Mutations in a nanobody designed against a Sphingobacterium DUF7674 domain-containing protein

The target was a DUF7674 domain-containing protein from Sphingobacterium.

Target sequence: MKIIHKSDLLPLISAEIPEVSEEVNRLSSRENIAGAIQIVVTFMKDMLQHHNLPRVRWSMMFMGWLYGRSDAAVKEIIENLFVRSFNGMKRICNPQEWQSVETKIPYSLRSVYIRQLSSL

Starting nanobody, numbered sequentially rather than by an antibody scheme: QVQLVETGGGLVQPGGSLKLSCAASGSISSFLIVGWYRQAPGKQRELVATMRFDGFTLSEDSVKGRFTISRDNAKNTVYLQMNSLKPEDTAVYYCNALDSSRGSRQYWGQGTQVTVSS

Computed backbone of the complex, before any changes:
Amino acid sequence: MKIIHKSDLLPLISAEIPEVSEEVNRLSSRENIAGAIQIVVTFMKDMLQHHNLPRVRWSMMFMGWLYGRSDAAVKEIIENLFVRSFNGMKRICNPQEWQSVETKIPYSLRSVYIRQLSSL
Amino acid sequence: QVQLVETGGGLVQPGGSLKLSCAASGSISSFLIVGWYRQAPGKQRELVATMRFDGFTLSEDSVKGRFTISRDNAKNTVYLQMNSLKPEDTAVYYCNALDSSRGSRQYWGQGTQVTVSS
């Protein structure tokens, strides 16, 4: 089974979330994973503010797939930057919007989120 | 060098079906993602459906249940089966691939026109 490494991440994000591809491509290093994930988080928060829930759900499902196929180093970065951003996304939503997004959080990411909430 | 050529577009009545093909000039086994995009007049190009290297697919909400992406590695071809077509599906449809063997580079086809009209 192919494993996604740091060098694959930015091209995959650019292909699956084309709205951010120019910003991702302007990152000075293709191994700036933290920068790329922050761009995705900022994009999803912007989509929430504009009530564009379909683009949020697409991005959430893609990030869950990416997490499941990534090596341990990439998984750790997704957990610490992407999943940690869920509370910020929740604060942007009204309750109905958050329920719509929350039900589409892939099981692998939801498990991480629950663990992070339990350790606060 | 990878070339993608779309075929199968055309004029179809609402409720009809079309199957788009995207023939690759070489092996598609190294593609991390294959996908279909569309662009209607005056609109931005939008992602319709993707298939990842492990067979997982995503489809845009407006086409879920109606469009199915698939591929045949032996024929080096990607497909988009479009059912229950609506006038709002009218667009130029583009095939896209992210090929890991060439530094994770994207390749695009020239597009094929789909027109849904009575």

All structures and outcomes here were computed from predictions of the interface, not measured.

Round 1 tried L32K and Q106N, which ranked far lower than the starting design, the first baseline. Leu32 in CDR1 had rested against target Lys2 and Leu12, and Gln106 in CDR3 against target Ala15. The variant could not be placed reliably, perhaps because lysine brought a charge to a nonpolar contact.

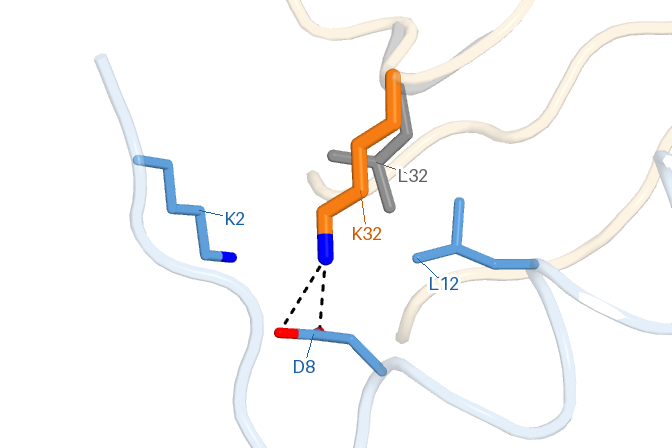
L32K near target Lys2, Asp8 and Leu12, with the old side chain gray, the new one orange and target residues blue. Only one of the repeated predictions is pictured each time, with dashes for its possible hydrogen bonds; the text goes by what most predictions agree on, which may be fewer bonds.

In round 2, I33V and S100R came out far ahead in the prediction and became the baseline. Ser100 in CDR3 had no stable partner, whereas arginine formed a salt bridge with target Asp8, despite lying near the target's positive Lys2. In CDR1, the smaller Val33 only grazed target Leu12 and Glu16, where isoleucine had packed, and neighboring Leu32 lost target Lys2 and Leu12. The new charge pair, relief of crowding, or both may explain the gain.

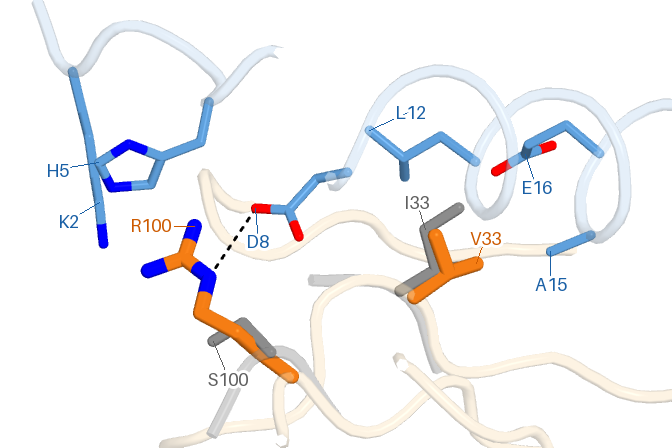
I33V and S100R with target Lys2, Asp8, Leu12 and Glu16.

Round 3 paired T50Y with S104P and ranked far lower, with no dependable binding pose. Thr50 in CDR2 had hydrogen-bonded to target Glu16 beside Trp58, and Ser104 in CDR3 to target Asp8 beside Pro11. Tyrosine may have been too bulky, while proline has no hydroxyl and constrains the loop.

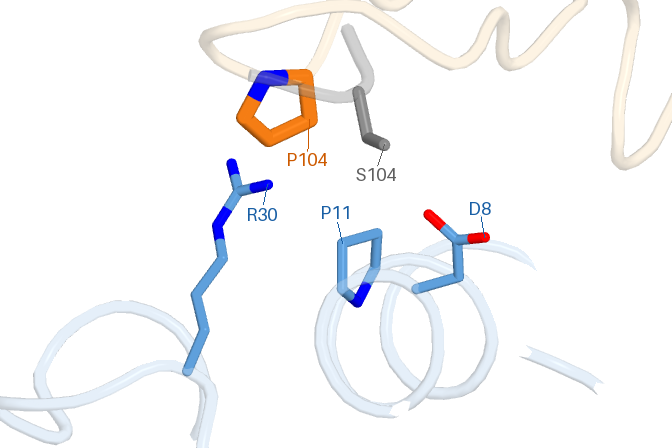
S104P overlaid on the baseline pose, near target Asp8, Pro11 and Arg30.

L58Y and R100G, in round 4, fell far behind the baseline. Leu58 in CDR2 had nestled against target Trp58, Met61 and Phe62, but tyrosine kept only the tryptophan. Gly100 gave up the salt bridge to target Asp8, and binder Leu47 and Thr50 lost their contacts with target Glu16, so the damage spread beyond the mutated sites.

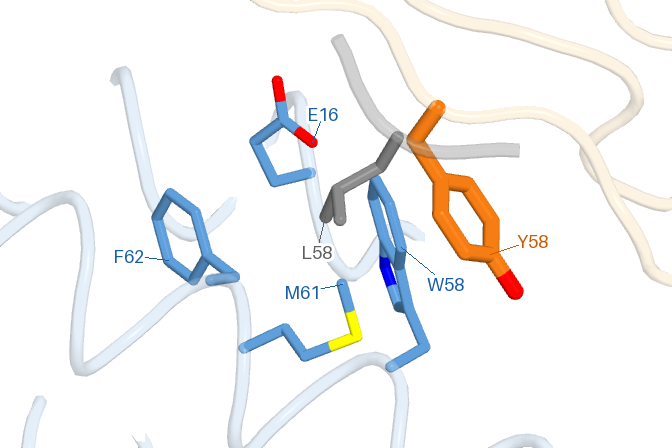
L58Y with target Glu16, Trp58, Met61 and Phe62.

Round 5 introduced D54G and G103A, which ranked far lower. Asp54 in CDR2 had made a hydrogen bond to target Trp65 and a salt bridge to target Arg69, and glycine kept neither. In CDR3, Ala103 lost the backbone hydrogen bond that Gly103 had made to target Arg30. New packing by binder Leu32, Val33 and Phe53 apparently did not compensate.

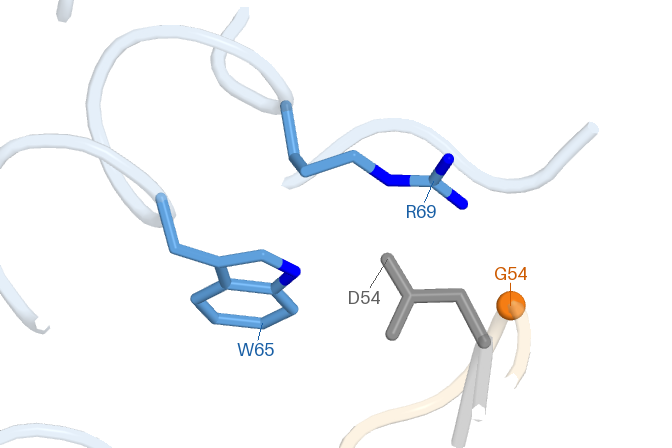
D54G beside target Trp65 and Arg69.

With R100K and G103F, round 6 came out far behind in the prediction. Lys100 still paired with target Asp8, but binder Leu32 and Ser104 lost their contacts with that residue. Phe103 lay against target Arg30 in place of the backbone hydrogen bond. Keeping the positive charge at position 100 was therefore not enough in this combination.

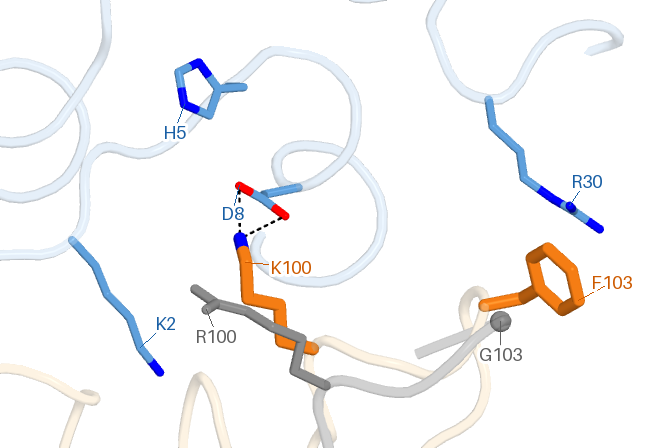
R100K and G103F with target Lys2, His5, Asp8 and Arg30.

Round 7, V33H with D54R, ranked far lower and gave no trustworthy arrangement of the complex. Arg54 would set a positive charge beside target Arg69, the former partner of the aspartate. Histidine would also add bulk and polarity near target Leu12, so either mutation could have been responsible.

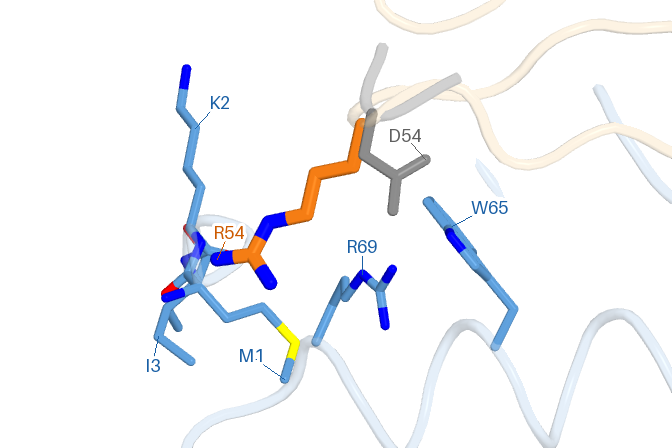
D54R overlaid on the baseline pose, near target Lys2, Trp65 and Arg69.

D54S and L58F put round 8 far behind the baseline, again without a reliable pose. Serine could not supply the charge that paired with target Arg69. The rigid ring of phenylalanine may also have fitted target Trp58, Met61 and Phe62 less well than leucine did.

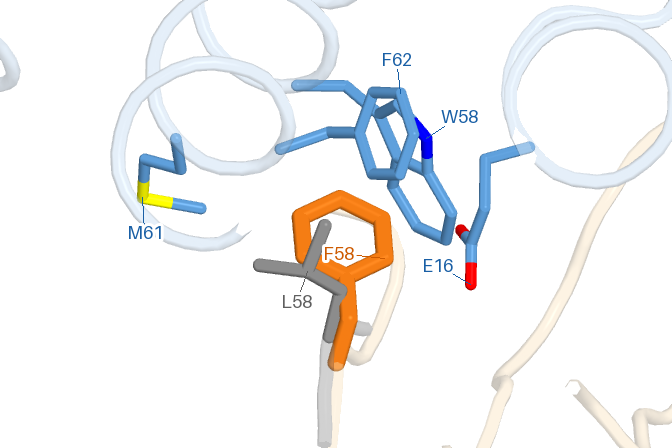
L58F overlaid on the baseline pose, near target Trp58, Met61 and Phe62.

Round 9 combined F53L and L58Y and ranked lower. Phe53 in CDR2 had spanned target Lys2, Ile4 and Trp65, whereas the smaller leucine met only target Ile3. Tyr58 retained target Trp58 and Met61 but again missed Phe62. Binder Arg52 picked up that phenylalanine, and Asp54 and Arg100 reached target Ile3, which may have softened the loss.

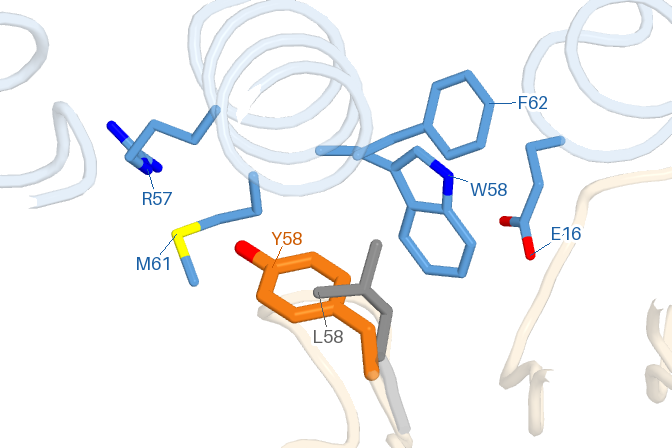
L58Y with target Arg57, Trp58, Met61 and Phe62.

In round 10, R52M and G103T ranked higher, and both were carried into the baseline. Arg52 in CDR2 had formed a salt bridge with target Glu16 and touched target Trp65. Methionine gave up the charge pair but packed against both residues and target Phe62, suggesting that a flexible nonpolar chain suited this aromatic patch. Thr103 only brushed target Arg30, while binder Leu32 regained target Leu12 and Ser104 lost its hydrogen bond to target Asp8. Neither mutation was tested alone.

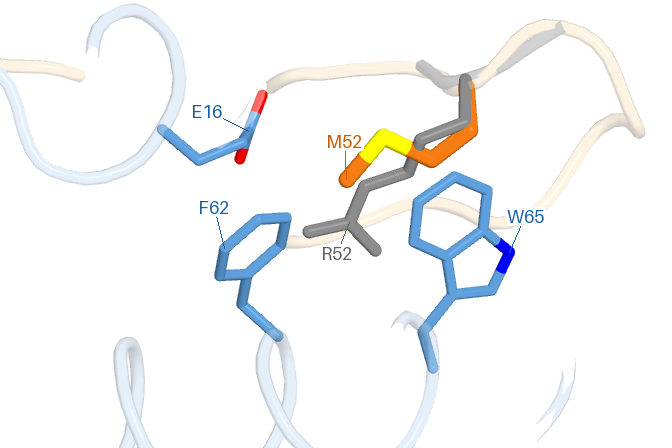
R52M among target Glu16, Phe62 and Trp65.

Round 11 made M52R and R100S, which came out behind the new baseline. Arg52 recovered its salt bridge with target Glu16 but lost target Phe62, and Ser100 no longer engaged target Asp8. The restored charge pair evidently did not cover those losses.

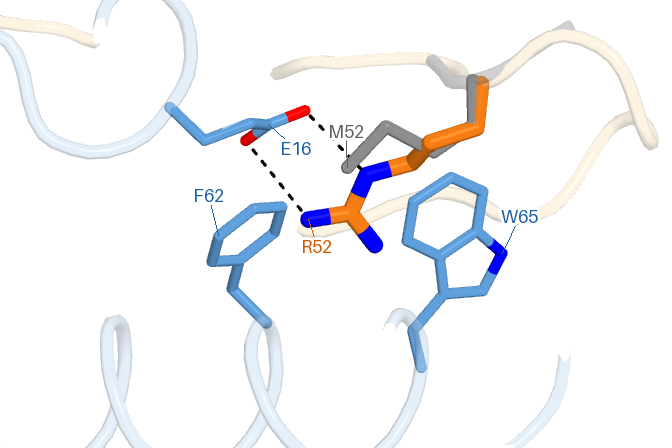
M52R among target Glu16, Phe62 and Trp65.

L58W and R100D ranked far lower in round 12. The binder's new tryptophan touched target Trp58 and Met61 but, like tyrosine, missed Phe62. Asp100 formed a salt bridge with target Lys2 at the price of sitting near the negative target Asp8. Binder Leu47 and Thr50 also stopped packing against target Glu16, possibly displaced by the larger ring.

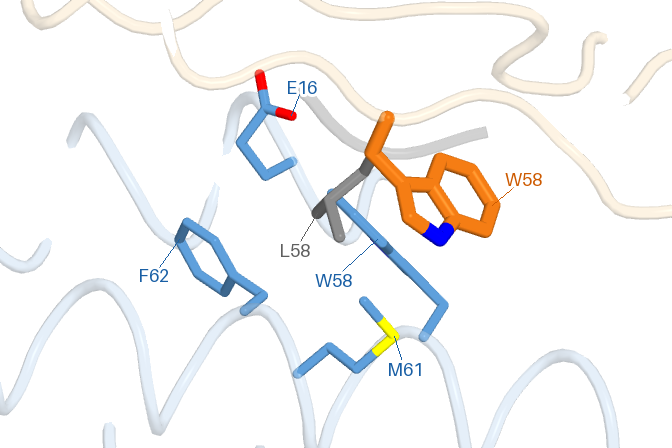
L58W with target Glu16, Trp58, Met61 and Phe62.

Round 13 restored two starting residues through V33I and M52R and came out far behind in the prediction. Ile33 packed more fully against target Leu12 and Glu16, Arg52 again traded target Phe62 for a salt bridge, and binder Leu32 lost target Asp8. The drop exceeded that of round 11, which shared M52R, hinting that valine suited position 33 better despite its lighter contact. The contacts did not make the reason clear.

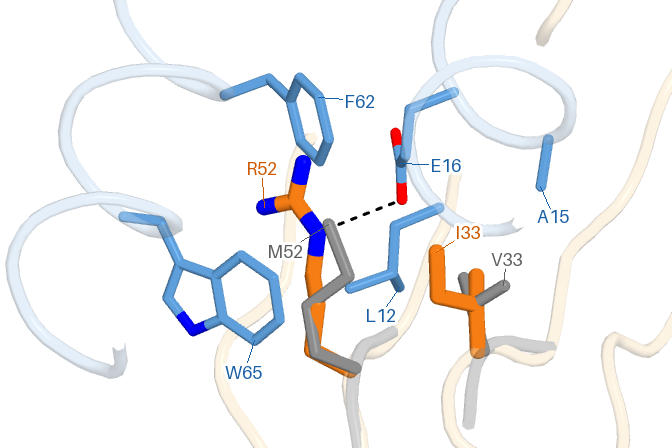
M52R and V33I with target Leu12, Glu16, Phe62 and Trp65.

In round 14, L58W with L98Q ranked far lower, and the model found no convincing placement. Leu98 in CDR3 had covered target Pro11, Leu12 and Ala15, a nonpolar stretch of helix likely to suit glutamine's amide poorly. The bulky tryptophan at binder position 58 may have contributed too.

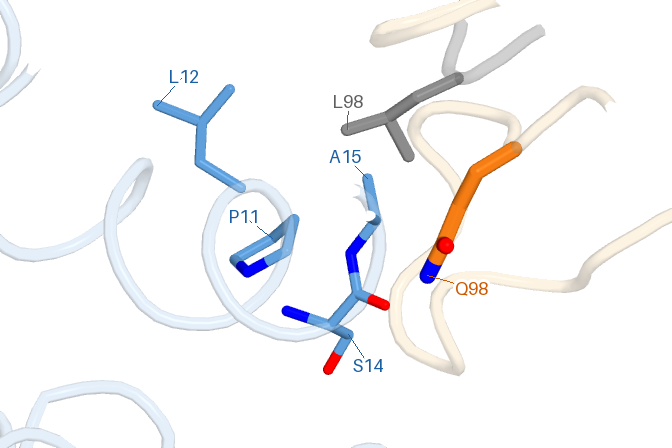
L98Q near target Pro11, Leu12, Ser14 and Ala15.

L98R and R100P left round 15 far behind the baseline. Arg98 kept only target Ala15 from that nonpolar stretch, and Pro100 lost the salt bridge to target Asp8. Binder Leu32 and Gln106 also lost contacts, consistent with a wider shift around CDR3.

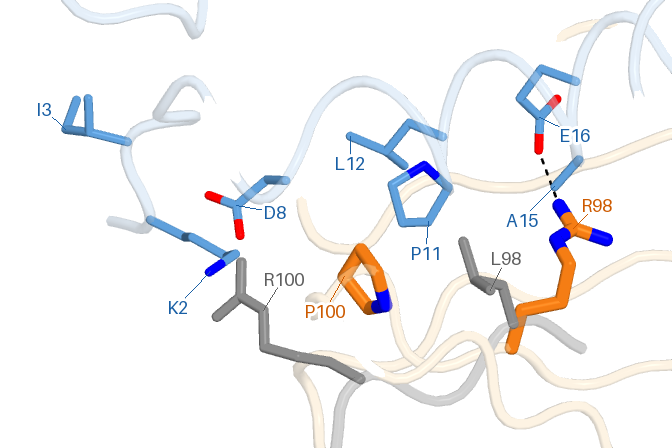
L98R and R100P with target Asp8, Pro11, Leu12 and Ala15.

Round 16 tested T50D and S59A, which ranked far lower and yielded no reliable pose. Aspartate would place a negative charge next to target Glu16, where threonine had made a hydrogen bond. That repulsion seemed the likelier cause, since Ser59 had only skimmed target Trp58, but the two mutations were not separated.

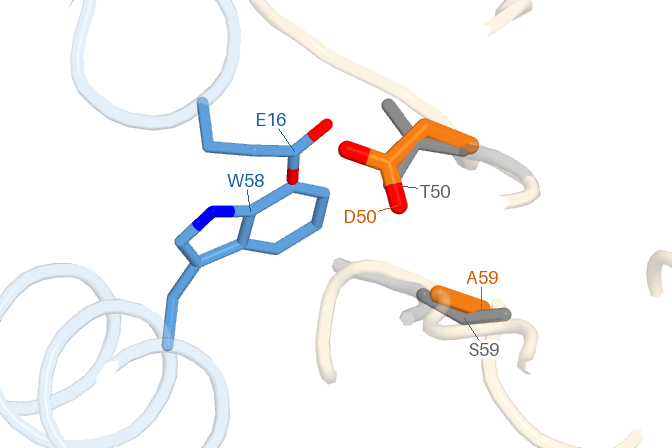
T50D and S59A overlaid on the baseline pose, near target Glu16 and Trp58.

M52L and S104A, in round 17, came out about level with the baseline and were not kept. Leu52 held target Glu16 and Trp65 without Phe62, and Ala104 stayed against target Pro11 without serine's hydrogen bond to target Arg30. Neither lost contact appeared essential.

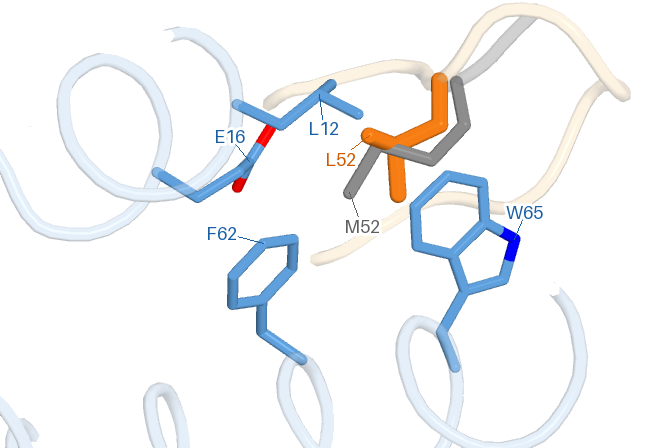
M52L with target Leu12, Glu16, Phe62 and Trp65.

The best design was the one from round 10, carrying I33V, R52M, S100R and G103T. It ranked far higher than the start, and its interface was predicted with confidence.

Final sequence: QVQLVETGGGLVQPGGSLKLSCAASGSISSFLVVGWYRQAPGKQRELVATMMFDGFTLSEDSVKGRFTISRDNAKNTVYLQMNSLKPEDTAVYYCNALDRSRTSRQYWGQGTQVTVSS

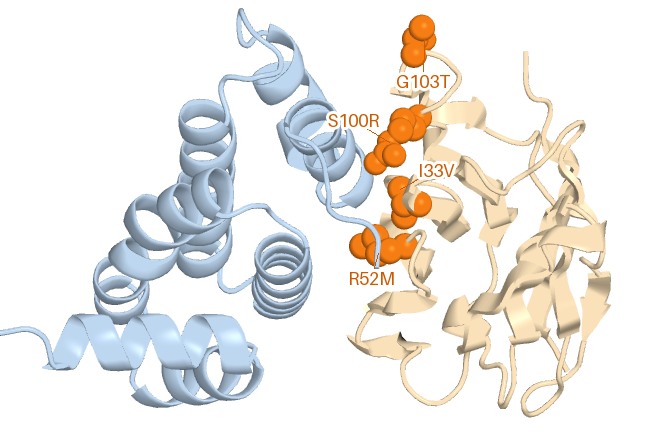
The final complex, with the target pale blue, the binder pale orange and side chains that differ from the start as orange spheres.

Against this target, the predictions favored nonpolar CDR2 side chains on the helical face bearing target Trp58, Met61, Phe62 and Trp65. In the binder, that meant methionine or leucine at 52, phenylalanine at 53 and leucine at 58, alongside the unvaried Leu47 and Phe56. On the helix bearing target Pro11, Leu12 and Ala15, they favored leucine at binder position 98 and probably the smaller valine at 33. The preferred polar pairs joined binder Thr50 to target Glu16, binder Asp54 to target Trp65 and Arg69, and binder Arg100 to target Asp8.

Because mutations always came in pairs, the warnings for single binder positions are inferences. The predictions disfavored aromatic rings at 58, polar or charged side chains at 98, lysine at 32, bulk or negative charge at 50, and the loss of Asp54 or Arg100.